Researcher: The target is a NUDIX hydrolase from Chloroflexota: MTAGIPVRFVVNTQCAVLRDGKFLVITRGAAVKHASGVLGFPGGKVDSGDEPDSVLESTVRREVLEETGISISEEIEYVRSTAFNLVDGTPVVDVLFLGNYKAGEPRIVDPGEVDGINWMTADEILAHERTPPWLVDQVGAVTRHLRRRNRP

The starting design is a 90-residue minibinder: GEEALRELFRAKDEAVEAVRRARREGPAGLPAVLEAARRLLRAAERLPGLVDLRDRLVEEVFREVPKDDPESWAEVRRALSQAMQRSLLD

Computed backbone of the complex, before any changes:
């Protein structure tokens, strides 16, 4: 335990949104400060204004809708959590969910932050030049989760 | 400075070679890949202001990493993730 100052984490949520065998993937904008053009799942940080019950689930559903225009079904499943540090050293707990497409068409809400929103198969994600190592891990985790769920 | 930058490029080249060797030789090569990835992480940490360059060099190493056997290479991917700097969308 570090003496003096407690460690405080940002809590981030992400969602692998599944539709007809494809996942909803965003491409980070060319003008963003870091990781421009990198692929990722949609999501966002827990905010003090979020619903207190099931806060992670409500946050991820809200952030997916706000970032992409896509609504997901109420039934979402925890896949895994990881921790990492942001560029500025801020520690993050990241919670990955699996959600199912319900409605909407992808639209870019903030073109300064997002250059594209596309439906991609797992193989397309893994083959993409701008897929970062953590997205490969996330795709693997989701795939294993789906196999466990579907075992007889 | 300049020496830290040269060390970063050297660590990247060595990591690429280590990955390629492990692809040819199989699992016995993975410890060398891990050591090379950790050297790359240490070199990257000495240049905190060059985030985009670091990430692109780490991507060069990552492009060599096989994706068809994800469990075998998971520890390598974690090391490479640590060498890259992540950011969140606002």
């Amino acid at each position: 335990m570090t003496a003096g100052i407690p460690v405080r984490f940002v809590v981030n949520t992400q969602c692998a949104v599944l539709r007809d065998g494809k996942f909803l993937v965003i491409t980070r904008g060319a003008a963003v400060k870091h990781a421009s053009g990198v692929l990722g799942f949609p999501g966002g940080k827990v905010d003090s204004g979020d619903e207190p019950d099931s806060v992670l689930e409500s946050t991820v559903r809200r952030e997916v809708l706000e970032e992409t225009g896509i609504s997901i079904s109420e039934e979402i499943e925890y896949v895994r959590s990881t921790a990492f540090n942001l560029v500025d050293g801020t520690p993050v707990v990241d919670v990955l969910f699996l959600g199912n497409y319900k409605a909407g068409e992808p639209r870019i809400v903030d073109p300064g932050e997002v250059d594209g929103i596309n439906w991609m198969t797992a193989d397309e994600i893994l083959a993409h030049e701008r897929t970062p190592p953590w997205l490969v891990d996330q795709v693997g985790a989701v795939t294993r989760h789906l196999r466990r769920r579907n075992r007889p | 400075g300049e020496e830290a930058l040269r060390e970063l490029f050297r660590a990247k080249d060595e990591a690429v070679e280590a990955v390629r060797r492990a692809r040819r030789e199989g699992p016995a090569g993975l410890p060398a890949v891990l050591e090379a990835a950790r050297r790359l992480l240490r070199a990257a940490e000495r240049l905190p202001g060059l985030v985009d360059l670091r990430d692109r060099l780490v991507e060069e190493v990552f492009r060599e990493v096989p994706k068809d056997d994800p469990e075998s290479w998971a520890e390598v991917r974690r090391a490479l993730s640590q060498a890259m700097q992540r950011s969140l969308l606002d």

Where do they meet?

Modeller: The binder's third and fourth helices lie against the target's Pro132, Pro133, Trp134 and Val136, flanked by the charged Arg130 and Asp137. Its tail reaches strands carrying the target's Arg28, Phe84 and Leu86. Nothing here has been made or tested; structures and binding effects are all predictions.

Researcher: Taking that binder as the parent, are Asp52→Tyr and Ser87→Thr likely to make it stickier?

Modeller: No, it is predicted to be less sticky. Asp52 only grazes the target's Lys33 to Ala35 loop, and tyrosine finds no lasting partner. Thr87 keeps serine's hydrogen bond to the target's Arg28 and adds one through the backbone, so the contacts don't explain the loss.

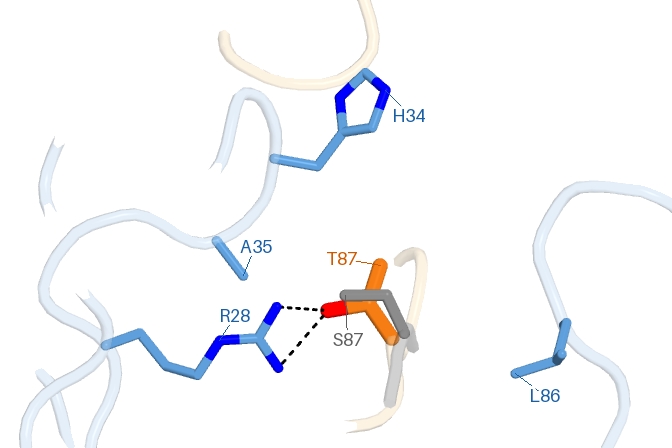
Ser87→Thr near the target's Arg28 and His34, with the old side chain gray, the new one orange and target residues blue. Each close-up shows one of several predicted models, with close polar atoms joined by dashes; the text goes by what most predictions agree on, which may be fewer bonds.

Researcher: How would you classify Phe62→Arg, Arg86→Gln and Asp90→Gln: enhancing, neutral or detrimental?

Modeller: Strongly detrimental in the prediction, with no reliable placement of the binder. In the parent, Phe62 covers the target's Pro132, Pro133 and Val136, Arg86 lies against its Phe84 and Trp134, and Asp90 pairs with its Lys45. Arginine's charge may suit that nonpolar proline patch poorly.

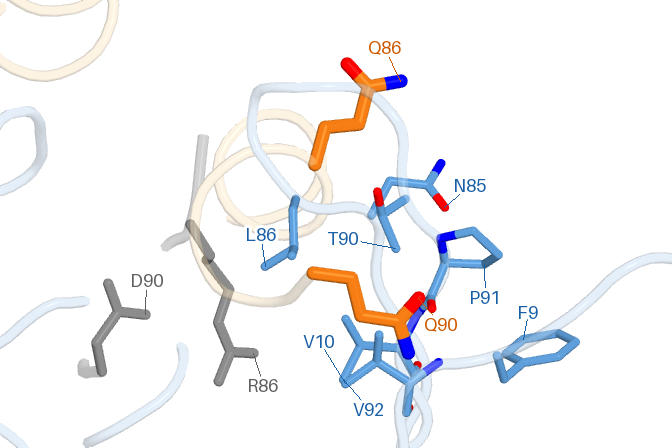
Arg86→Gln and Asp90→Gln overlaid on the parent's pose, near the target's Val10, Leu86 and Val92.

Researcher: Does Arg63→Pro with Arg77→Val improve binding?

Modeller: No, a large regression is predicted, and the pose becomes uncertain. Arg63 hardly meets the target, but proline could disrupt its helix. On the fourth helix, valine cannot replace Arg77's salt bridge to the target's Asp137 and is probably too short to cover Pro133 and Val136 there.

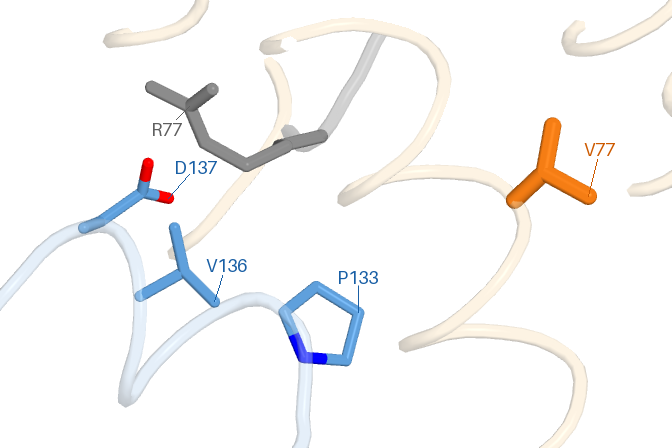
Arg77→Val overlaid on the parent's pose, beside the target's Pro133, Val136 and Asp137.

Researcher: Would Phe62→Tyr, Arg86→Tyr and Leu88→Thr bind better or worse than the parent?

Modeller: Far worse, by prediction, with no trustworthy pose. Leu88 nestles among the target's Asn12, Lys45, Phe84 and Leu86, where threonine would offer less nonpolar surface. The tyrosines also alter contacts with the target's prolines and Trp134, so blame can't be assigned.

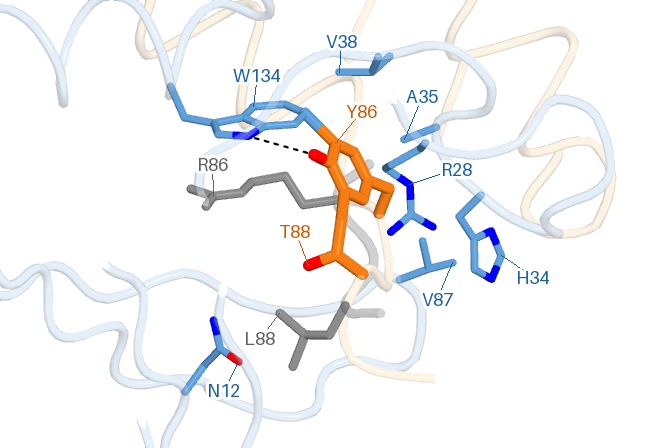
Arg86→Tyr and Leu88→Thr near the target's Asn12, Val87 and Trp134.

Researcher: Are Met84→Arg and Arg86→Lys good or bad news for binding?

Modeller: Very bad news, as modelled; no convincing complex forms. Lysine keeps the charge at position 86, but Met84, ending the fourth helix, rests on the target's Pro133 and Trp134. Charging that greasy contact is a plausible cost.

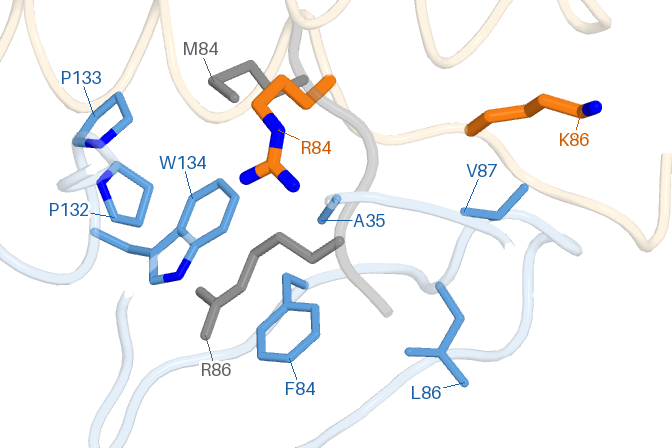
Met84→Arg and Arg86→Lys overlaid on the parent's pose, near the target's Phe84, Pro133 and Trp134.

Researcher: Would Phe62→Ile and Gln85→Trp leave binding unaffected?

Modeller: No, predicted binding drops sharply and the pose is unresolved. Isoleucine is nonpolar but lacks a flat ring to lay against the target's prolines. Tryptophan adds considerable bulk where Gln85 touches the target's Val87. Either could be responsible.

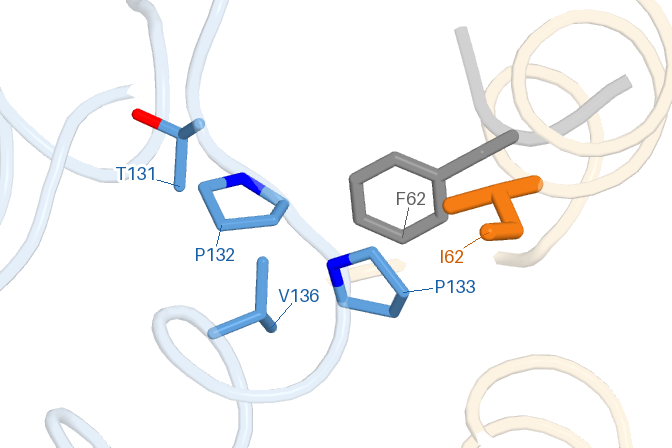
Phe62→Ile beside the target's Pro132, Pro133 and Val136.

Researcher: Are Phe62→His and Asp90→Asn likely to make the binder stickier?

Modeller: Yes, likely stickier, and this becomes the parent. His62 keeps a ring against the target's Pro132 and Pro133, trading the Val136 contact for a hydrogen bond to Thr131's backbone. Asn90 gives up the salt bridge to the target's Lys45, but replaces a like-charge encounter with Glu113 by a backbone hydrogen bond. Both changes may contribute.

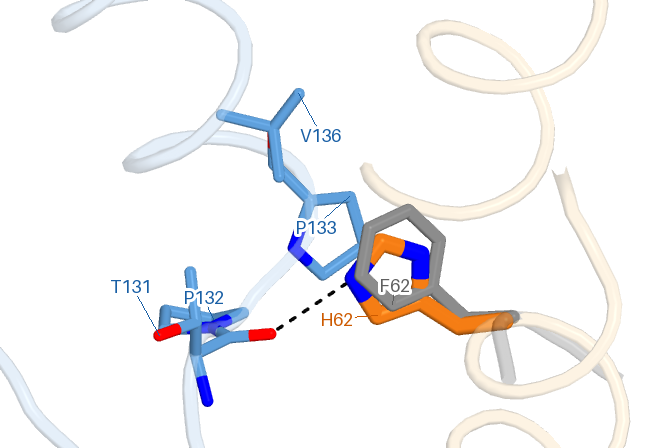
Phe62→His beside the target's Thr131, Pro132 and Pro133.

Researcher: How do Glu59→Arg, Ser81→Arg and Leu88→Trp classify?

Modeller: Strongly detrimental by prediction, leaving no dependable pose. Glu59 pairs with the target's Arg130, which would presumably repel arginine. Ser81 only brushes the target's Pro133 and Trp134, and large replacements there and at Leu88 may not fit.

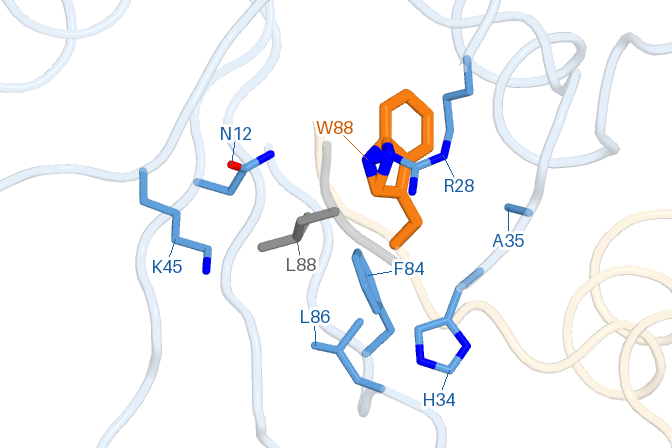
Leu88→Trp near the target's Asn12, Phe84 and Leu86.

Researcher: Is Lys67→Trp with Arg77→Glu an improvement?

Modeller: No, the predicted regression is large, and the binder's placement is uncertain. Lys67, in the loop after the third helix, lies on the target's Leu126 and Val136, where tryptophan may be too bulky. Glu77 would put a negative charge opposite the target's Asp137, probably turning attraction into repulsion.

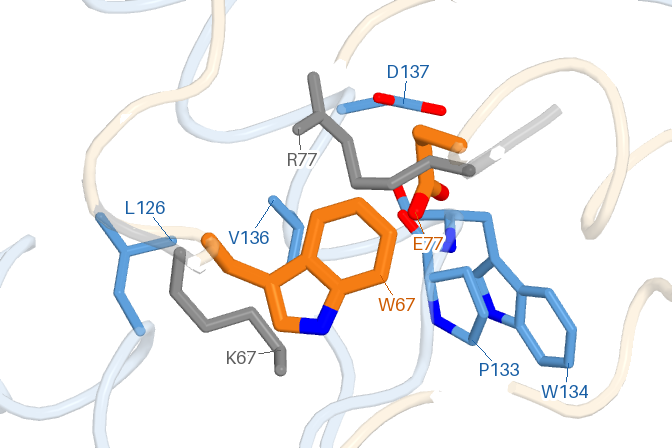
Lys67→Trp and Arg77→Glu overlaid on the parent's pose, near the target's Leu126, Val136 and Asp137.

Researcher: Would Glu59→Leu, Arg63→Gln and Arg77→Lys bind better or worse?

Modeller: Much worse, the prediction says. Leu59 touches the target's Arg130 without glutamate's salt bridge, while Gln63 adds a hydrogen bond to the backbone of its Glu129. Lys77 still pairs with the target's Asp137 but leaves Val136, and the binder's Met84 slips off the target's Pro133. Charge alone may be insufficient at position 77.

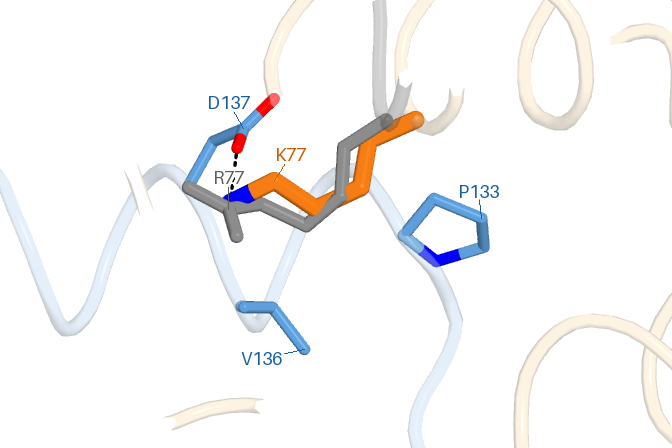
Arg77→Lys beside the target's Pro133, Val136 and Asp137.

Researcher: What is the news for Val51→Pro with Glu59→Met?

Modeller: Good news for predicted binding, and both are carried forward. Pro51 keeps valine's contact with the target's His34, though not Val87. Met59 loses the salt bridge but spans the target's Arg130 and Pro132, a reach leucine didn't show. The binder's Asp55 and Arg63 also gain hydrogen bonds to the target's backbone at Ala35 and Glu129. Better seating of the third helix may explain the gain.

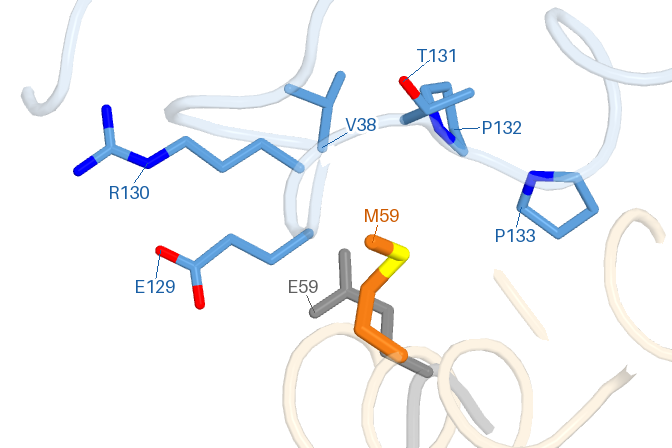
Glu59→Met near the target's Val38, Arg130 and Pro132.

Researcher: Is binding unaffected by Ser81→Ala, Arg86→Lys and Leu88→Asp?

Modeller: No, it is expected to drop. Ala81 remains as peripheral as serine. Lys86 stays on the target's Phe84 and Trp134 but loses the bonds arginine makes in this parent to its Gln14 and Asp94. Asp88 largely abandons leucine's packing, probably because a carboxylate suits that partly nonpolar site poorly. The binder's Ser87 also loses its hydrogen bonds.

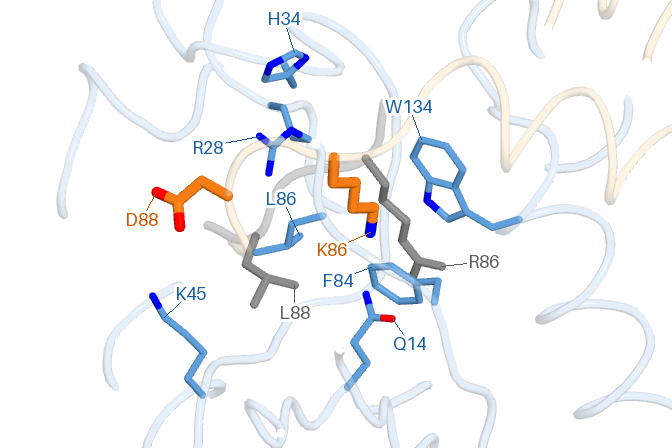
Arg86→Lys and Leu88→Asp near the target's Gln14, Phe84 and Leu86.

Researcher: Are Met59→Ser and Leu89→Glu likely to add stickiness?

Modeller: No, the variant is likely far less sticky. Ser59 hydrogen-bonds to the target's Arg130 but no longer covers Pro132, and the backbone bonds from the binder's Asp55 and Arg63 disappear. Leu89 lies against the target's Ile26 and Arg28, whereas glutamate finds no stable partner. Lost nonpolar packing is a plausible cause.

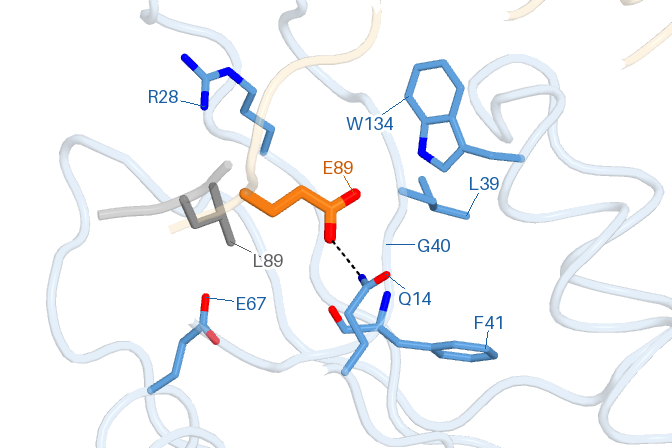
Leu89→Glu near the target's Gln14, Arg28 and Phe41.

Researcher: Are Asp55→Trp and Asn90→Tyr enhancing, neutral or detrimental?

Modeller: Detrimental, as computed. Trp55 lies on the target's Ala35, Val38 and Arg130 but forfeits the backbone bond to Ala35. Tyr90 makes only glancing contact, losing asparagine's current bond to the target's Glu67. The binder's Met59 and Leu80 also leave the target's prolines, suggesting that the bulk unsettles neighbouring contacts.

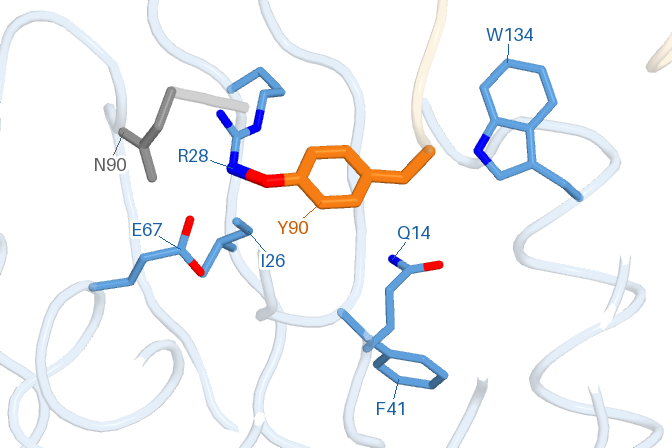
Asn90→Tyr near the target's Gln14, Arg28 and Glu67, with the parent overlaid on the variant's pose.

Researcher: Do Pro70→Leu, Arg86→Gly and Ser87→Ala improve binding?

Modeller: Yes, an improvement is predicted, and all are kept. Leu70, like proline, only skims the target near Val136. Gly86 surrenders arginine's packing and polar bonds. Ala87 exchanges serine's hydrogen bonds to the target's Arg28 and His34 for packing on its Ala35 and Trp134. Glycine's flexibility may let the tail settle differently, though no mutation can be credited alone.

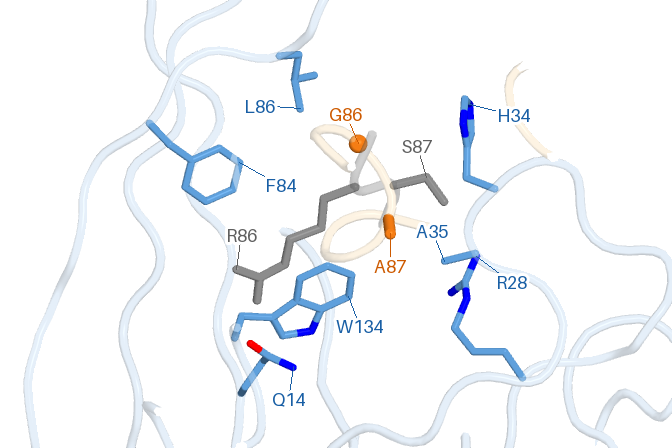
Arg86→Gly and Ser87→Ala near the target's His34, Ala35 and Trp134.

Researcher: Which design comes out best overall?

Modeller: That one, carrying Val51→Pro, Glu59→Met, Phe62→His, Pro70→Leu, Arg86→Gly, Ser87→Ala and Asp90→Asn. It is predicted to bind far better than the starting design, with a confidently modelled interface.

Its sequence is: GEEALRELFRAKDEAVEAVRRARREGPAGLPAVLEAARRLLRAAERLPGLPDLRDRLVMEVHREVPKDDLESWAEVRRALSQAMQGALLN

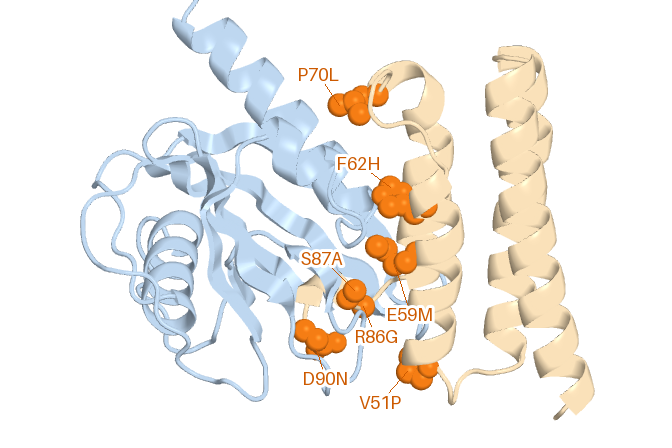
The final complex, with the target pale blue, the binder pale orange and side chains differing from the start as orange spheres.

Researcher: What does this target want from a binder?

Modeller: The predictions favor close packing around the target's Pro132, Pro133 and Trp134, edged with polar bonds. On the binder, that means flexible, nonpolar methionines at 59 and 84, and at 62 a compact ring that can hydrogen-bond, as histidine does. Arginine at 77 both covers the target's Val136 and pairs with its Asp137, while the binder's Asp55 and Arg63 grip exposed target backbone.

In the tail, they favor small residues at 86 and 87, neutral asparagine at 90, and leucines at 88 and 89, which finish against the target's Phe84, Trp134, Leu86 and Val92.

They disfavor charges replacing those leucines or methionines, substitutes for Arg77, and bulky aromatics at 55, 88 or 90. Since the mutations always come in groups, each preference remains an inference.